A binder for this site has to solve two chemical problems at once. The surface, built mostly from helices, mixes nonpolar side chains that are best shielded from water with charged ones that are costly to bury without a partner. The target is a CdiI immunity protein domain-containing protein from Kribbella, possibly a single domain of it, and the binder is a nanobody. Every structure and outcome here is a computed prediction, with no affinity measurement behind it.

Target sequence: MGPTDVVGEWEDFVESCTEGYLDDIYEFNNDLDIRALIERLLNDRNLARFQQMGWVRAQVSEVDEKYRAILRPEIDRPTRPWWEARLPRLAGAELAEEFRLRYGVEVEVVND

Starting nanobody: EVQLVESGGGLVQAGGSLRLSCVASGINISKNFIAWYRQPPGNERDWVATIFRRFIDYADSVKGRFTVSRDNAKNTLYLQMNSLEPEDTATYYCWDLRDEIWGQGTLVTVSS

This is the structural model for those sequences.
């Protein structure tokens, strides 16, 4: 399991959030933690010397921009990493309700 | 309630082996981002290893000597420590990223 596979999982999660993530808060948070793994890989000095890491960084940056574009700016929690500091603007009904209950935040609800 | 309970520490001669356990409750060990840390006497906690889904990574100082594994049926994470050195003397903790929960720790003492 290499860095390119992890970036692929991050991209799949971001695509799901673009459409409105349909699973529950536990699955959402677990998928979100893929980005914490990516952060560790990007900071690994042993991996930094491999040429494919330049491509990996570029792909992560591209996917990160897609995710940033769907986050709501008014829900900013500045002590958390940027991917945890805001919530996606669309979510399925169950996730949206958990956002409201846990964080006091309303997001747009999508129906499947 | 989320809990992590470490065990398996003890006194061992240099060159020996120990297997530590981290038994989890209230979280699913197979999915969560879990790490091993260690705190040598009088020092700060140092990262040892991380497991998240199929991804496992190690600190350079233990790579090749320590192995993380898990038993999902027992909701337990293991740290197999081989070729132990006096520098490995520390209290070993497991840590869950999502819930920010530490175990109580288990002491490993490696004698010359």
């Amino acid at each position: 399991m290499g860095p390119t596979d992890v970036v692929g999982e991050w991209e799949d999660f971001v695509e799901s959030c673009t459409e409105g993530y349909l699973d529950d808060i536990y699955e959402f948070n677990n998928d979100l933690d893929i980005r914490a793994l990516i952060e560790r890989l990007l900071n690994d000095r042993n991996l930094a010397r491999f040429q494919q890491m330049g491509w990996v960084r570029a792909q992560v940056s591209e996917v990160d921009e897609k995710y940033r574009a769907i986050l709501r700016p008014e829900i900013d929690r500045p002590t958390r990493p940027w991917w945890e500091a805001r919530l996606p603007r669309l979510a399925g009904a169950e996730l949206a309700e958990e956002f409201r209950l846990r964080y006091g935040v309303e997001v747009e609800v999508v129906n499947d | 309630e989320v809990q992590l309970v470490e065990s398996g520490g003890g006194l061992v001669q240099a060159g020996g082996s120990l297997r530590l356990s981290c038994v989890a409750s209230g979280i699913n060990i197979s999915k969560n981002f879990i790490a091993w840390y260690r705190q040598p006497p009088g020092n700060e906690r140092d990262w040892v290893a991380t497991i998240f889904r199929r991804f496992i990574d190690y600190a350079d100082s233990v790579k090749g000597r320590f192995t993380v594994s898990r038993d999902n049926a027992k909701n337990t994470l293991y740290l197999q420590m081989n070729s132990l050195e006096p520098e490995d003397t520390a209290t070993y903790y497991c840590w869950d990223l999502r819930d920010e929960i530490w175990g109580q720790g288990t002491l490993v003492t490696v004698s010359s």

Residues are numbered sequentially along each chain, not by an antibody scheme. Each mutant is made from, and compared with, the current lead, which is initially the starting nanobody.

## Mutant 1: positions 31 and 52

Swapping lysine 31 to methionine in CDR1 and phenylalanine 52 to alanine in CDR2 gives a large predicted loss. In the lead, Lys31 forms a salt bridge with target Glu27 and a backbone hydrogen bond to Asn30, while Phe52 lies against target Asn30, Asp33, Ile34 and Leu37. The mutant lacks both the charge and the ring and cannot be placed reliably. Either swap could be responsible.

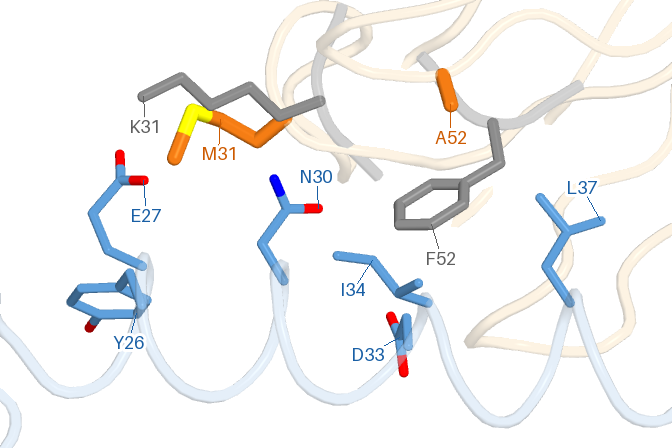
Lysine 31 to methionine and phenylalanine 52 to alanine near target Glu27, Asn30, Ile34 and Leu37, with old side chains gray, new ones orange and target residues blue. Here and below, any dashes link polar atoms that lie close in one sampled model; some don't hold up in repeat predictions, and the text doesn't count them.

## Mutant 2: position 55

Phenylalanine 55 to isoleucine, in CDR2, is predicted to be strongly deleterious. The ring rests on target Val6 and Leu37, and with isoleucine no dependable binding mode emerges. Both side chains are hydrophobic, so shape may be the issue: isoleucine is shorter and branches close to the backbone.

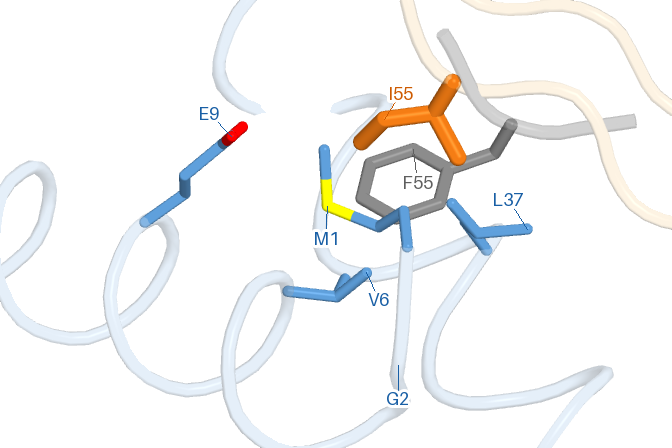
Phenylalanine 55 to isoleucine beside target Val6 and Leu37.

## Mutant 3: position 98

A large predicted loss follows from arginine 98 to lysine in CDR3. Arg98 makes a salt bridge with target Asp33, lies along Asn29 and hydrogen-bonds to its backbone. Lysine keeps the charge, yet its complex is uncertain, suggesting that arginine's reach and flat, hydrogen-bonding guanidinium group also matter.

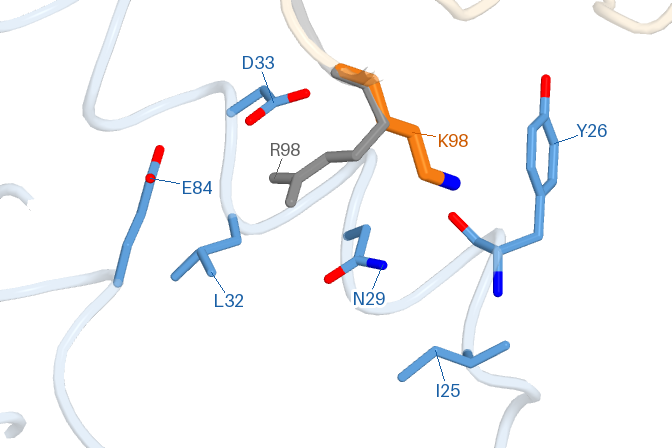
Arginine 98 to lysine, overlaid on the earlier design's pose, near target Asn29 and Asp33.

## Mutant 4: position 52

Changing phenylalanine 52 to methionine is predicted to be highly deleterious. The mutant has no well-defined position on the target. A flexible chain, though still nonpolar, probably cannot replace the rigid face that the ring offers to target Ile34 and Leu37.

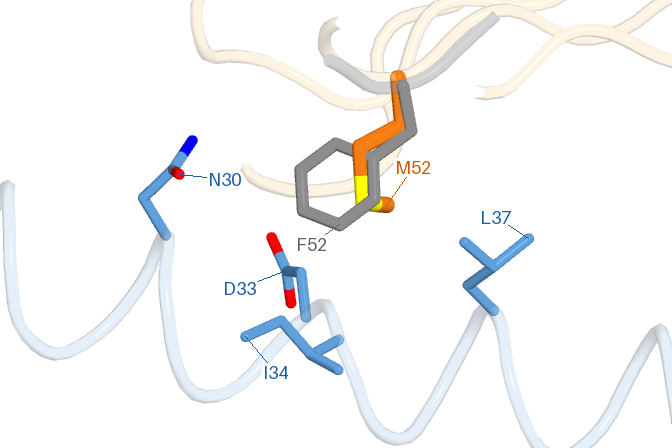
Phenylalanine 52 to methionine, overlaid on the earlier design's pose, with target Asn30, Asp33, Ile34 and Leu37.

## Mutant 5: positions 31 and 52

Lysine 31 to phenylalanine with phenylalanine 52 to valine produces a large predicted loss. Phe31 cannot pair with the charge of target Glu27, and Val52 has less surface for Ile34 and Leu37. The binding mode is unresolved, and the two effects cannot be separated.

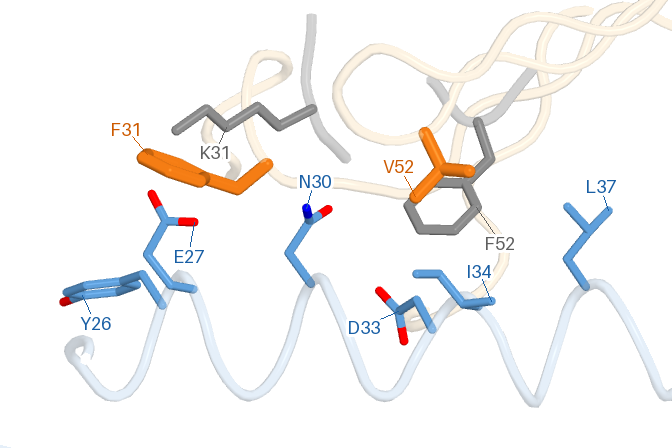
Lysine 31 to phenylalanine and phenylalanine 52 to valine near target Glu27, Asn30, Ile34 and Leu37.

## Mutant 6: position 98

For arginine 98 to asparagine, the predicted loss is large. Asparagine can donate hydrogen bonds, but it is short and neutral and cannot form the salt bridge to target Asp33. No trustworthy complex results, so polarity alone seems insufficient.

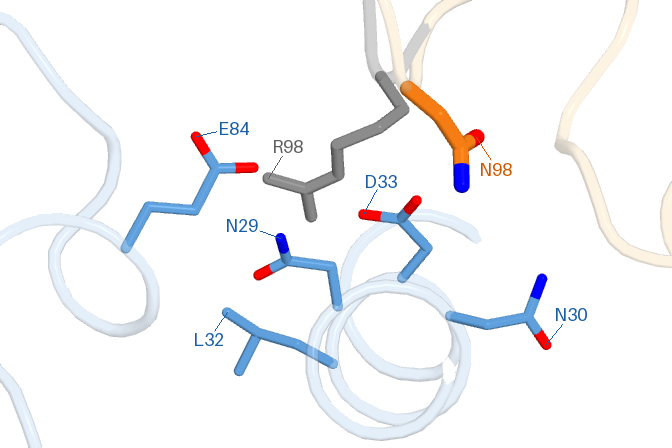
Arginine 98 to asparagine, overlaid on the earlier design's pose, beside target Asn29 and Asp33.

## Mutant 7: positions 33 and 55

Together, phenylalanine 33 to tyrosine in CDR1 and phenylalanine 55 to tryptophan are predicted to be beneficial. Tyr33 keeps the contact with target Leu37 and adds Ala36. Trp55 still covers target Val6 and Leu37, and its larger ring system extends to Met1 and Leu41. Broader burial of nonpolar surface is a plausible explanation, although neither swap can be credited alone. Both are carried forward in the new lead.

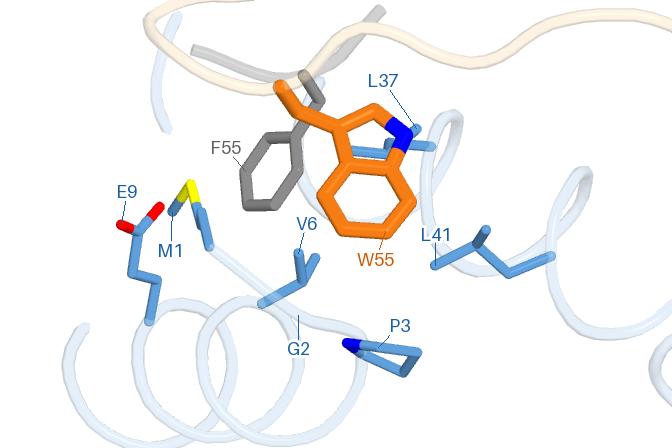
Phenylalanine 55 to tryptophan among target Met1, Val6, Leu37 and Leu41.

## Mutant 8: position 33

Tyrosine 33 to leucine brings a clear predicted loss. Where the ring sits against target Ala36 and Leu37, leucine only grazes Asp33 and Leu37. The smaller side chain appears to leave this part of the helix poorly covered.

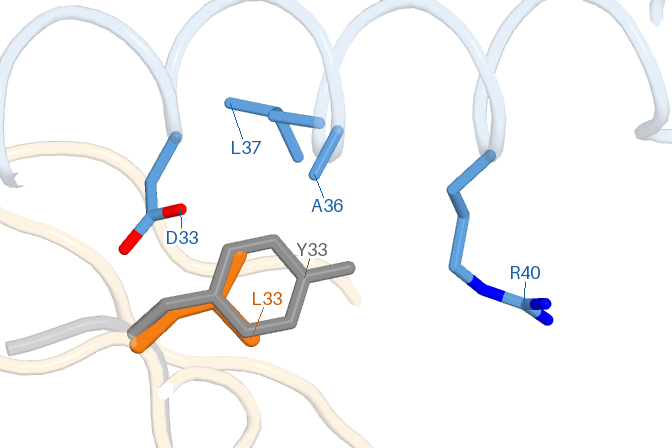
Tyrosine 33 to leucine near target Asp33, Ala36 and Leu37.

## Mutant 9: positions 55 and 100

The pairing of tryptophan 55 to leucine with glutamate 100 to tryptophan, in CDR3, is predicted to be strongly deleterious. Leucine offers less surface to the nonpolar patch around target Val6 and Leu37, and Trp100 cannot keep the glutamate's salt bridge to target Arg80. The complex becomes uncertain, through either swap or both.

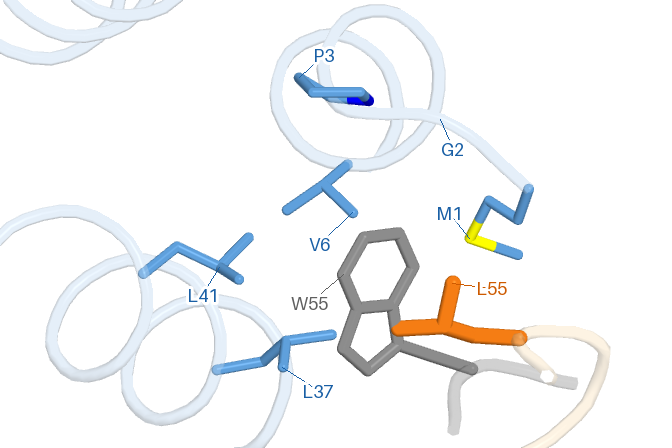
Tryptophan 55 to leucine with target Met1, Val6, Leu37 and Leu41.

## Mutant 10: positions 33 and 57

Tyrosine 33 to arginine, combined with aspartate 57 to glutamate in CDR2, gives a large predicted loss. Arginine puts a charge where a ring meets target Ala36 and Leu37, while glutamate lengthens an acid already close to target Asp44. Either could be unfavorable, but without a reliable structure these remain conjectures.

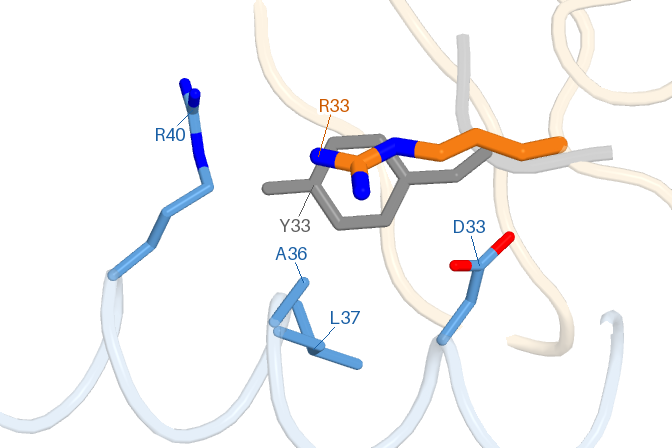
Tyrosine 33 to arginine beside target Ala36, Leu37 and Arg40.

## Mutant 11: position 98

Trimming arginine 98 to alanine is predicted to be severely deleterious. A methyl group can neither pair with target Asp33 nor stretch along Asn29, and the nanobody finds no convincing placement. Simple removal is costly, which suggests that arginine actively helps to hold the interface.

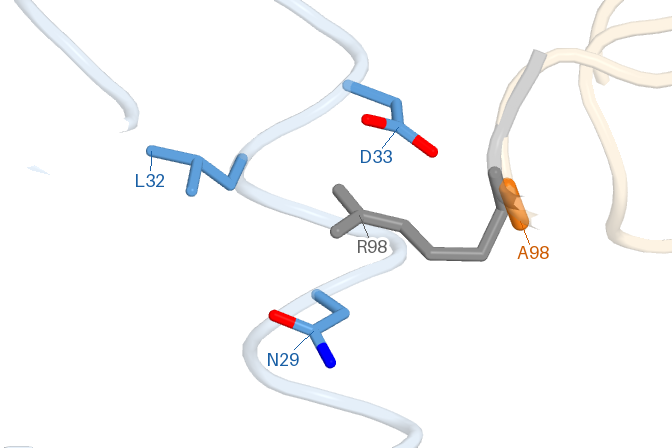
Arginine 98 to alanine, overlaid on the earlier design's pose, near target Asn29, Leu32 and Asp33.

## Mutant 12: positions 52 and 97

Phenylalanine 52 to tyrosine and, in CDR3, leucine 97 to methionine add up to a large predicted loss. In the current lead, Phe52 contacts target Asp33, Ile34 and Leu37, and Leu97 also touches Asp33. Both swaps look conservative, yet the binding mode is left undefined, and this mutant cannot show which is at fault.

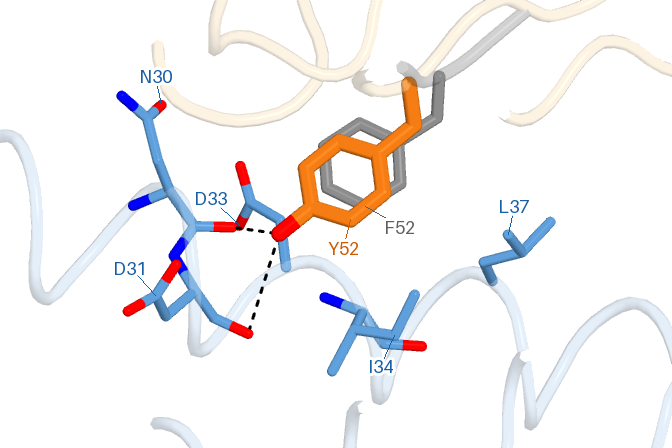
Phenylalanine 52 to tyrosine with target Asp33, Ile34 and Leu37.

## Mutant 13: position 52

On its own, phenylalanine 52 to tyrosine also causes a large predicted loss. The added hydroxyl is thus enough to unsettle the modelled complex, and the previous result says little about Met97. With smaller side chains faring badly too, the space beside target Ile34 and Leu37 seems closely matched to phenylalanine.

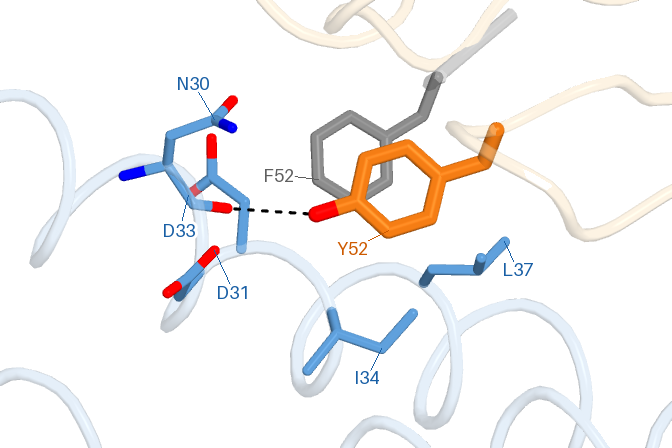
Phenylalanine 52 to tyrosine near target Asn30, Asp31, Ile34 and Leu37.

## Mutant 14: position 97

Leucine 97 to tyrosine yields a large predicted gain. Leucine reaches only target Asp33, whereas tyrosine also lies against Ala36, Arg80 and Glu84 and hydrogen-bonds to the last two. A ring tipped with a hydroxyl suits such mixed surroundings, covering surface while giving charged groups a partner.

The interface also adjusts elsewhere. Binder Arg54 gains a salt bridge to target Asp5, and Trp55 gains a hydrogen bond to Asp5 and contact with Ile34. Binder Asp57 no longer sits close to the like charge of target Asp44, while binder Asp60 loses its hydrogen bond to Asn46. These shifts may contribute to the gain. Tyr97 joins Tyr33 and Trp55 in the current lead.

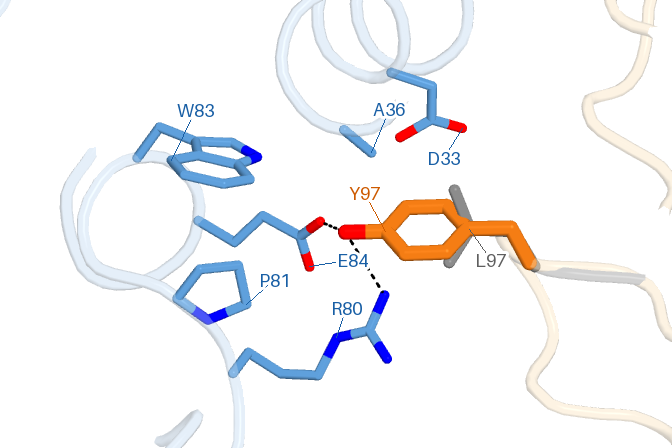
Leucine 97 to tyrosine among target Asp33, Ala36, Arg80 and Glu84.

## Mutant 15: position 32

Asparagine 32 to glutamine, in CDR1, is predicted to be neutral. Either amide merely brushes target Asn30, so the extra length finds no new partner. The swap is not kept.

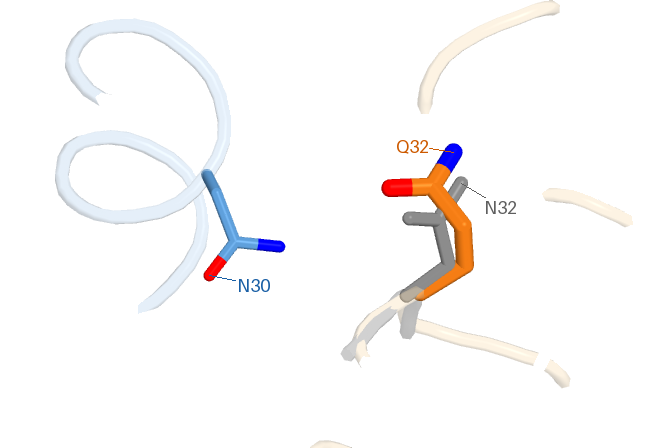
Asparagine 32 to glutamine beside target Asn30.

## Mutant 16: positions 57 and 98

With aspartate 57 to glycine and arginine 98 to tyrosine, the predicted loss is large. Asp57 has only slight contact with target Leu41, though glycine could loosen its loop. Arg98 lies against target Asn29 and pairs with Asp33, a salt bridge that tyrosine cannot make. The mutant cannot be positioned with any certainty, and the swaps are confounded.

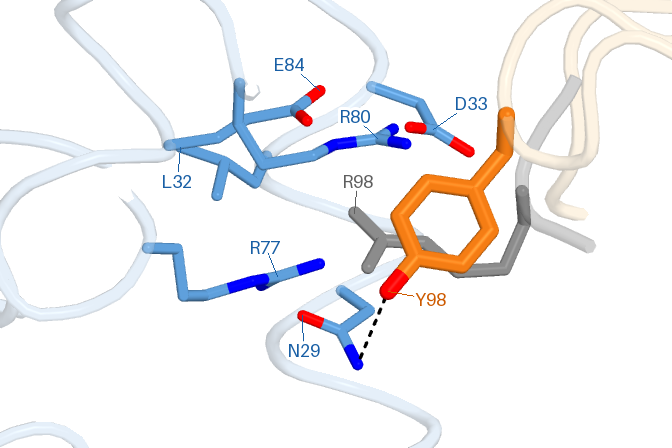
Arginine 98 to tyrosine near target Asn29, Asp33 and Arg77.

## Mutant 17: position 55

Tryptophan 55 to alanine is predicted to be deleterious. The indole spans target Met1, Val6, Glu9, Ile34 and Leu37 and hydrogen-bonds to Asp5; alanine retains only Leu37. Salt bridges from binder Arg54 to target Asp5 and from binder Asp60 to target Arg49 also disappear. New hydrogen bonds, from Asp60 to target Asn46 and from Arg98 to target Asn29, apparently do not compensate, nor does relief of a like-charge approach between binder Lys63 and Arg49.

The loss is milder than with isoleucine or leucine here. The contacts do not explain this, and those mutants come from different leads without Tyr97.

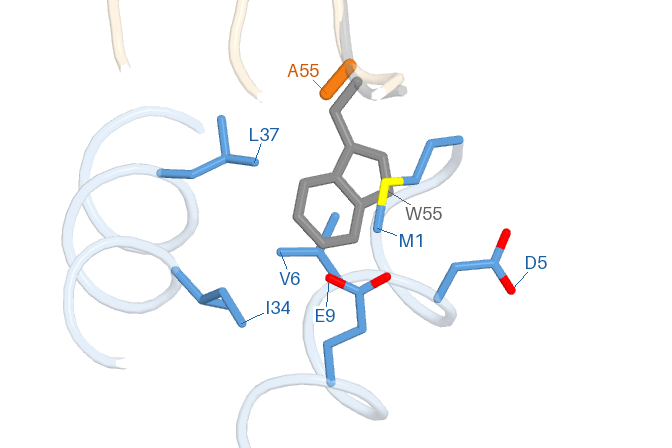
Tryptophan 55 to alanine with target Met1, Asp5, Val6, Ile34 and Leu37.

## Mutant 18: position 98

Arginine 98 to tyrosine alone is predicted to be strongly deleterious, so the loss in mutant 16 does not require Gly57. Although the swap removes a positive charge from beside target Arg77, no credible complex forms. The pairing with target Asp33 and contact with Asn29 seem to outweigh that repulsion.

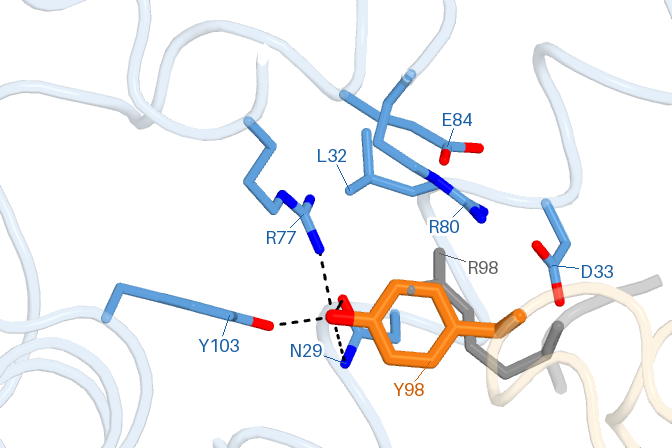
Arginine 98 to tyrosine among target Asn29, Asp33, Arg77 and Arg80.

## What the target asks of a binder

The best design is mutant 14, which carries Tyr33, Trp55 and Tyr97. It shows a large predicted gain over the starting nanobody, and its interface is modelled with confidence.

Final nanobody: EVQLVESGGGLVQAGGSLRLSCVASGINISKNYIAWYRQPPGNERDWVATIFRRWIDYADSVKGRFTVSRDNAKNTLYLQMNSLEPEDTATYYCWDYRDEIWGQGTLVTVSS

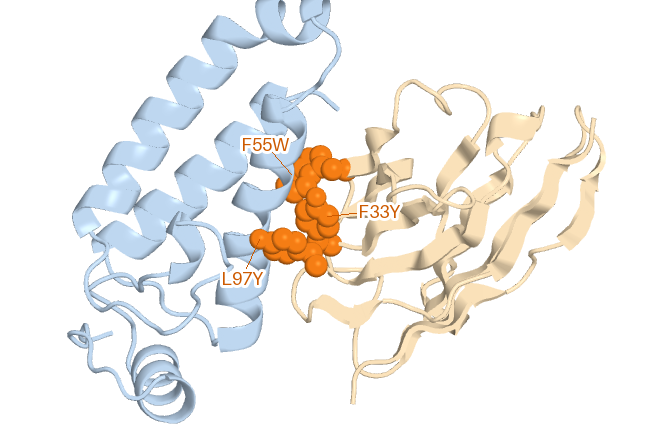
The whole final complex, with the target pale blue, the binder pale orange and the side chains that differ from the start as orange spheres.

The predictions favor aromatic side chains gathered around target Leu37. Binder position 52 is best left as phenylalanine, since even methionine and tyrosine fail to replace it. Position 55 favors a broad ring reaching toward target Met1 and Val6, and position 33 prefers tyrosine to leucine over Ala36 and Leu37. At position 97, the best-supported single gain comes from a tyrosine that combines packing with hydrogen bonds to target Arg80 and Glu84.

Charge pairs surround these rings. Position 98 favors arginine specifically, opposite target Asp33, over lysine, asparagine, alanine or tyrosine. Binder Lys31 pairs with target Glu27, Arg53 with Glu9 and Asp31, Arg54 with Asp5 and Glu9, and Glu100 with Arg80, although no mutant isolates their contributions. Framework residues Tyr37 and Trp47 add untested contacts with target Arg40, and peripheral position 32 accepts either amide.

The predictions argue against trading the interface rings for smaller aliphatic side chains, adding a hydroxyl at position 52, or replacing Arg98, even with a residue of the same charge.